Mutating a minibinder against RimM

The target was the ribosome maturation factor RimM from Alphaproteobacteria. The site spanned strands and loops that offered exposed hydrophobic side chains, bordered by charged ones.

Target sequence: MNGFLDMTEKSSLVLVGQVGGGFGVKGEVKVTAFTADPLALRAYGPLLRADGSPGLTLSSARPTKEGIVGRAAEIQTKEQADALRGLKLYVPRDRFPAPDEDEFYLADLIGVEARDPEGQVLGTVRAVQNFGADDMLEITPAAGGQTWYLPFTKVCVPDLHLSDGWLLAVRPTEVGEREPD

Starting binder, 74 residues: SNSYWDRVEVRVYLKGGEDDEKDPGVFNVSEKKAEEMLKQFEELKNKPEYALTLNGQPILRMKFIKAVKIRRRR

The two are predicted to dock like this:
Amino acid sequence: MNGFLDMTEKSSLVLVGQVGGGFGVKGEVKVTAFTADPLALRAYGPLLRADGSPGLTLSSARPTKEGIVGRAAEIQTKEQADALRGLKLYVPRDRFPAPDEDEFYLADLIGVEARDPEGQVLGTVRAVQNFGADDMLEITPAAGGQTWYLPFTKVCVPDLHLSDGWLLAVRPTEVGEREPD
Amino acid sequence: SNSYWDRVEVRVYLKGGEDDEKDPGVFNVSEKKAEEMLKQFEELKNKPEYALTLNGQPILRMKFIKAVKIRRRR
Repeated sequence: MNGFLDMTEKSSLVLVGQVGGGFGVKGEVKVTAFTADPLALRAYGPLLRADGSPGLTLSSARPTKEGIVGRAAEIQTKEQADALRGLKLYVPRDRFPAPDEDEFYLADLIGVEARDPEGQVLGTVRAVQNFGADDMLEITPAAGGQTWYLPFTKVCVPDLHLSDGWLLAVRPTEVGEREPD
Repeated sequence: SNSYWDRVEVRVYLKGGEDDEKDPGVFNVSEKKAEEMLKQFEELKNKPEYALTLNGQPILRMKFIKAVKIRRRR
């Protein structure tokens, strides 16, 4: 695949908490929660480090004024909890309320159905590629044959219906003065 | 609305967070929502009992937010 799109864009992680050290003598850990609901730190599942590697997974949590106190499989002693003091904890952005049909990652377009203004299925997005200027959607045509490229621009893709699995596509030749009949 | 073409990054920097070269919390939203989030922060940043909201849902506590910045794509 010779696309320019790099799927490693860093905007995918959100800082949600920070380890405060041990609590008590039985291996509980304090975690400052930046989230509005501190119990979300357990509900997210595995929490990550800044580089996306495993950070901490809470098996229990109770709320405190600044976050939570809980237990994690990685921590059995107070010394282990204290050694993690200052560790910043992240989750993927999609674990937050992703509320609007306008919010998405370019990778989320892969597999989405492309429909023309008349509602006819033109094909499915196979890949998102960038050749220097605009992002391009590589479309596998519903009728078969070679893939074709649709510029990912306001003119060519005026509407996204990602929760319903499709996007409105206006092919570049359909934007010109061409007569379709 | 098809506001993707006007989308911006809202970067939320938390107290004790990393410098500008790391993404402490990045939200890809319309310019209108970005302005609403910045306005919320400016109005409520000294009221620690409040949270920054996105689409009516509280996401991050104001008491831990150091700064909110908007960056435009392209």

All structures and outcomes described here were predicted by a model, and none was measured in an experiment.

In the starting design, I59 and R61 on the binder's fourth strand formed backbone hydrogen bonds with target A36 and F34. Near the binder's N-terminus, Y4 and W5 rested against target F152. Each mutant was built from the current lead and compared with it.

The first mutant combined D to L at position 6 with F to L at position 27. Loop residue D6 had no lasting target contact, while F27, on the second strand, lay against target R93 and F96. This mutant scored below the starting design and was dropped. It could not be placed reliably, perhaps because leucine covered less of that surface than the ring had.

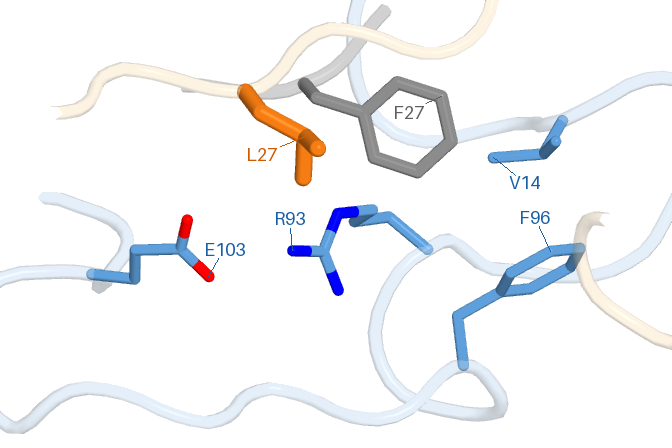
F to L at position 27 is overlaid on the earlier pose, with the old side chain gray, the new one orange and target V14, R93, F96 and E103 blue. Here and below, any dashes link polar atoms that lie close in one sampled model; the text goes by what most predictions agree on, which may be fewer bonds.

Next came S to N at position 3 and A to S at position 51. In the N-terminal loop, S3 had grazed target D102, and on the third strand A51 had grazed target A36. The pair was predicted to boost binding greatly, and this mutant became the current lead. N3 made no persistent contact and S51 still only brushed A36, but binder N28 gained backbone hydrogen bonding with target F104. The benefit may therefore have been indirect.

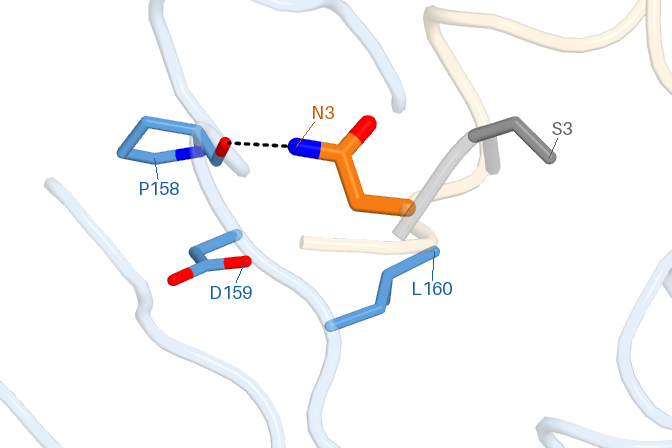
S to N at position 3 is shown near target P158, D159 and L160, with the old binder overlaid on the new pose.

N to Q at position 3 was then paired with I to F at position 59. Unlike N3, I59 sat in the interface, hydrogen bonded to target A36 and nestled against target F96 and P97. The calculation strongly disfavored the mutant. No dependable complex emerged, possibly because the larger ring crowded the backbone pairing.

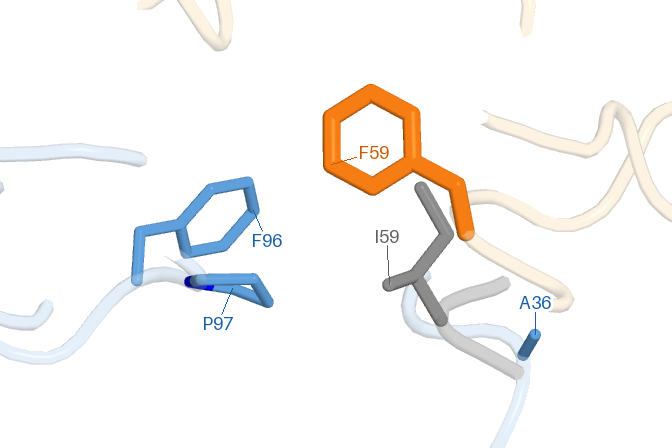
I to F at position 59 is shown with target A36, F96 and P97.

Another mutant carried L to D at position 14 and G to Q at position 16. L14, on the first strand, had leaned on target L15 and F34, while loop residue G16 skimmed target Q18, F34 and K88. The mutant came out far behind in the prediction, with its placement uncertain. A carboxylate would likely have been costly to bury against that hydrophobic patch, though the glutamine may also have contributed.

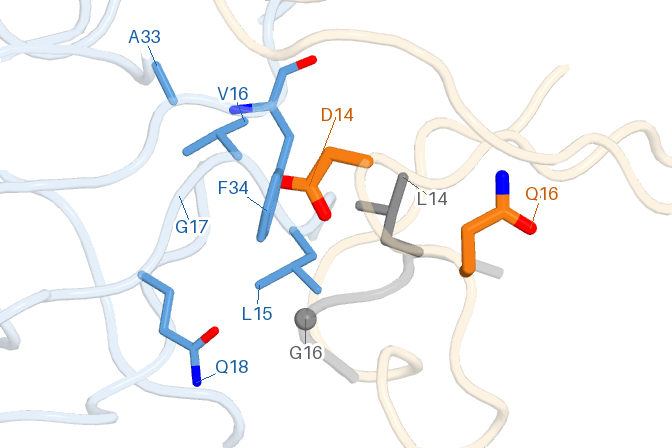
L to D at position 14 and G to Q at position 16 are overlaid on the earlier pose near target L15, Q18 and F34.

R to M at position 7 was tried with L to R at position 54. Loop residue R7 had hydrogen bonded to the backbone of target E101 and D102, and L54, on the third strand, had lightly touched target R93 and E103. These mutations were predicted to impair binding severely. Without a trustworthy structure the cause stayed open, but methionine's side chain could not have donated arginine's hydrogen bonds.

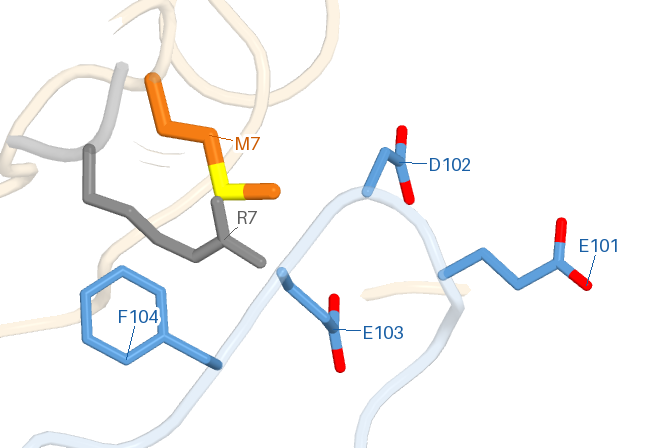
R to M at position 7 is shown with target E101, D102, E103 and F104.

The contacts around target L15 and F34 were varied again with L to R at position 14 and G to D at position 16. The mutant scored far below the current lead and had no well-defined position. Both charges at position 14 had now fared badly, suggesting a need for a hydrophobic residue, although each had come with a polar replacement for binder G16.

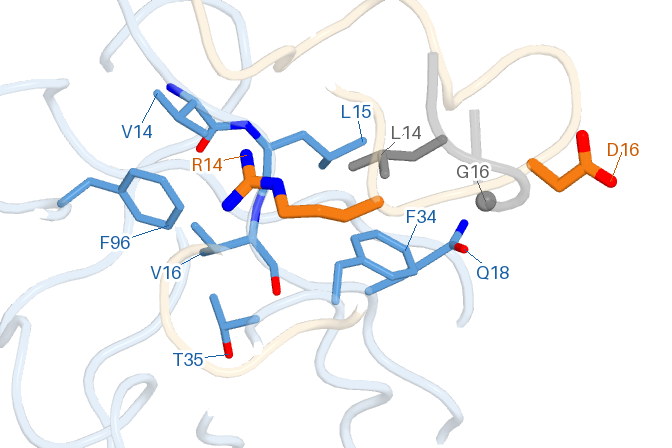
L to R at position 14 and G to D at position 16 are overlaid on the earlier pose near target L15, Q18 and F34.

The next mutant had G to A at position 16, G to W at position 25 and Q to K at position 57. G16 had only skimmed the target, G25 on the second strand had no stable contact, and Q57 on the fourth had grazed target P97. The combination was predicted to improve binding and became the current lead. The binder shifted, with W25 lying against target V14, T35 and F96 and hydrogen bonding to the backbone of target L15. A16 met target F34 and hydrogen bonded through its backbone to target K88, which also gained a salt bridge with binder E18. K57 had no steady partner, and binder F27 and N28 lost target F96 and F104, respectively. Tryptophan filling a largely hydrophobic surface seemed a plausible reason, but its share was not isolated.

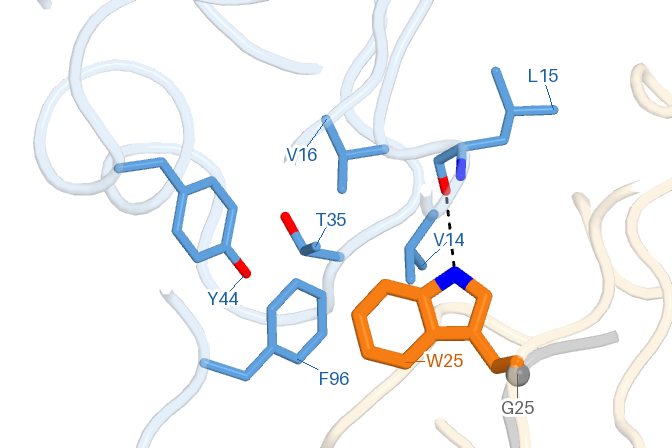
G to W at position 25 is shown with target V14, L15, T35 and F96.

V to A at position 10, on the first strand, came with R to E at position 72, in the C-terminal loop. Neither original residue had a sustained target contact. The mutant came out ahead in the prediction and took over as the current lead. The new residues also lacked contacts, though binder R7 gained a salt bridge with target D102. The contacts did not explain how the mutations brought this about.

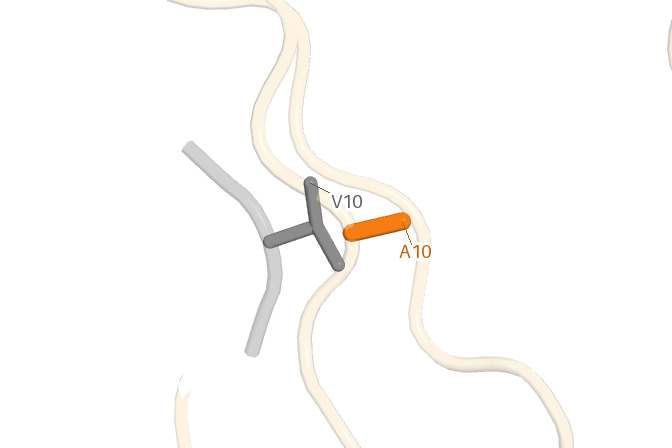
V to A at position 10 is shown with no target residue close enough to draw.

K to Y at position 22 was combined with N to D at position 46, both in loops. K22 had brushed target L13 and A50, and N46 had no regular partner. The calculation disfavored this pair. Y22 reached target L15, Q18, F34 and K88 and hydrogen bonded to Q18, but binder E18 lost its salt bridge and binder D23 left target L15. The tyrosine may have displaced more useful contacts than it added.

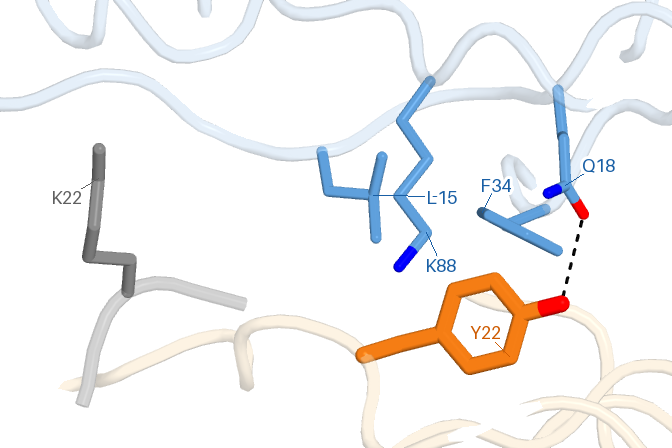
K to Y at position 22 is shown near target L15, Q18, F34 and K88, with the old binder overlaid on the new pose.

K to Y at position 22 recurred with P to A at position 24, replacing the same lightly engaged lysine and a loop proline with no lasting contact. Binding was predicted to diminish sharply. No reliable arrangement emerged, perhaps because losing proline loosened the loop leading into binder W25.

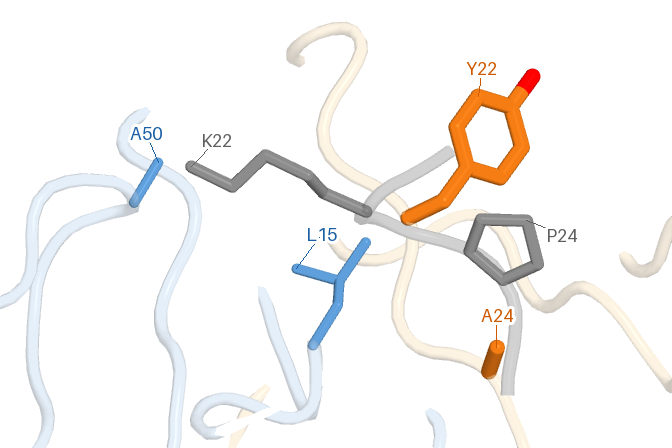
K to Y at position 22 and P to A at position 24 are overlaid on the earlier pose near target L15 and A50.

L to F at position 60 and K to E at position 63 followed. L60, on the fourth strand, had rested on target F34, and loop residue K63 had formed a salt bridge with target E66. The result scored far below the current lead. F60 touched target T35 instead of F34, and E63 sat close to the negative E66. Binder W25 gained target V16, while binder D23 lost target L15. Charge repulsion probably contributed, but could not be separated from the altered packing.

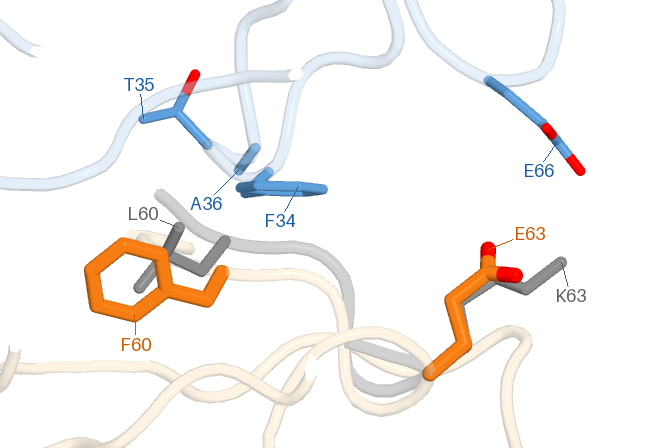
L to F at position 60 and K to E at position 63 are shown with target F34, T35, A36 and E66.

On the second strand, W to T at position 25 was paired with F to Y at position 27. W25 had covered target V14, T35 and F96, whereas F27 no longer held a steady contact. The mutant was heavily disfavored by the calculation, and its orientation was unresolved. Threonine was probably too small to span that surface, though the tyrosine may also have mattered.

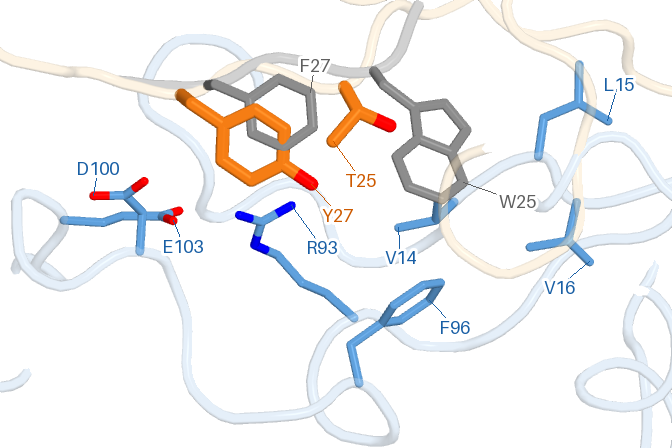
W to T at position 25 and F to Y at position 27 are overlaid on the earlier pose near target V14, L15, R93 and F96.

Another combination joined K to Y at position 22 with K to E at position 32 and F to W at position 41. K22 had been at the fringe of the interface, and the helix residues K32 and F41 had no persistent target contact. The mutant came out far behind in the prediction, leaving no credible complex to explain why. Every mutant containing Y22 had trailed, though each carried other mutations too.

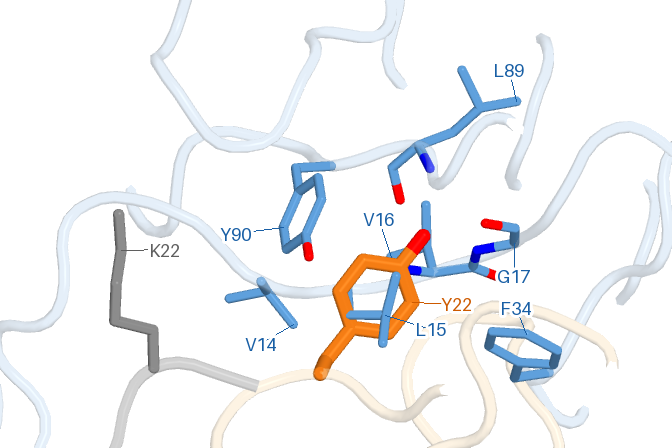
K to Y at position 22 is overlaid on the earlier pose near target L15, F34 and Y90.

W to L at position 25 was tested with F to Y at position 64. W25 had held its patch around target V14, and loop residue F64 had lain across target T32, A33 and F34. The mutations were predicted to impair binding greatly. L25 kept target V14 and F96 but lost T35 and the hydrogen bond to L15, which binder D23 also left. Y64 gave up target A33 and hydrogen bonded to target E66, while binder N55 bonded to the backbone of target P99. The new polar contacts apparently did not repay these losses.

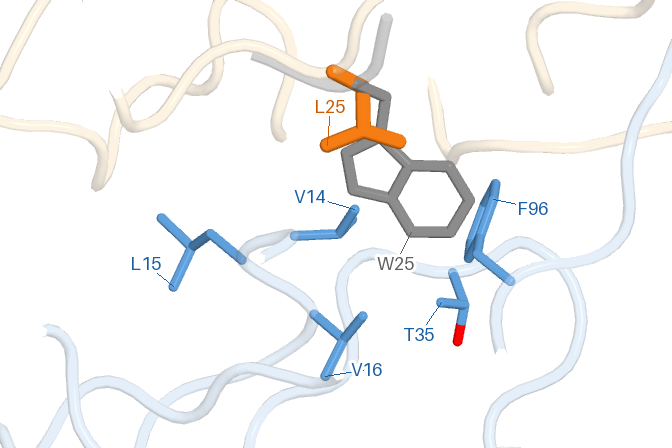
W to L at position 25 is shown with target V14, L15, T35 and F96.

W to F at position 25 came with E to R at position 31, replacing the same tryptophan and a helix residue without steady contacts. This mutant scored below the current lead. F25 touched target V14, L15 and F96 but lacked the T35 contact and the hydrogen bond, and R31 found no partner. Binder F27 and R61 gained packing while D23 and L60 lost some. The milder setback suggested that a phenyl ring replaced tryptophan better than leucine or threonine did, although the accompanying mutations differed.

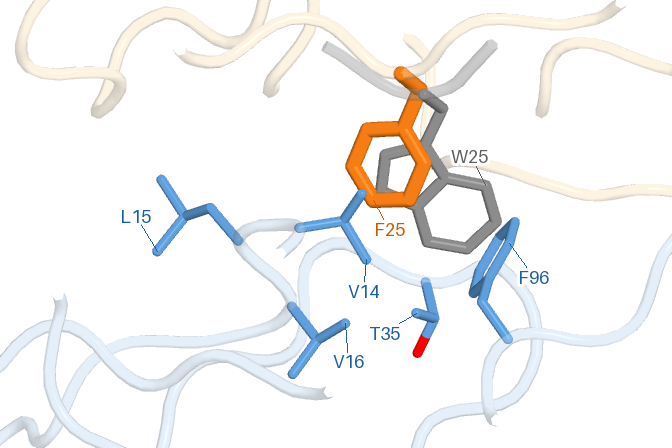
W to F at position 25 is shown with target V14, L15, T35 and F96.

The best design overall carried S to N at position 3, V to A at position 10, G to A at position 16, G to W at position 25, A to S at position 51, Q to K at position 57 and R to E at position 72. It scored far above the start, with a confidently modelled interface.

Final binder: SNNYWDRVEARVYLKAGEDDEKDPWVFNVSEKKAEEMLKQFEELKNKPEYSLTLNGKPILRMKFIKAVKIRERR

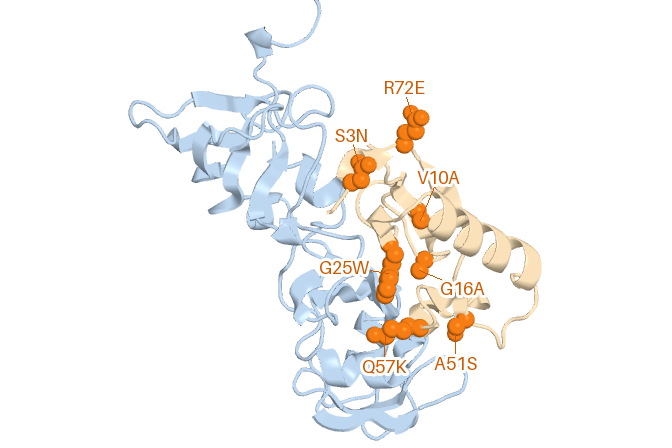
The whole final complex is shown with the target pale blue, the binder pale orange and the side chains that differ from the start as orange spheres.

Against this target, the predictions favored a binder strand pairing with the backbone of target F34 and A36 through I59 and R61, with hydrophobic residues at positions 14, 16, 60 and 64 surrounding target F34. At position 25 they favored tryptophan, which could both cover target V14, T35 and F96 and donate a hydrogen bond. The aromatic binder residues Y4 and W5 covered a second patch around target F152. At the rim, the favored design matched charges, setting binder R7 and K33 against the acidic loop around target D102, E18 against target K88, and K63 against target E66. The calculation disfavored mutants with a charge at position 14, a smaller residue at 25, methionine at 7, tyrosine at 22, phenylalanine at 59 or 60, or glutamate at 63, though each was tested only alongside other mutations.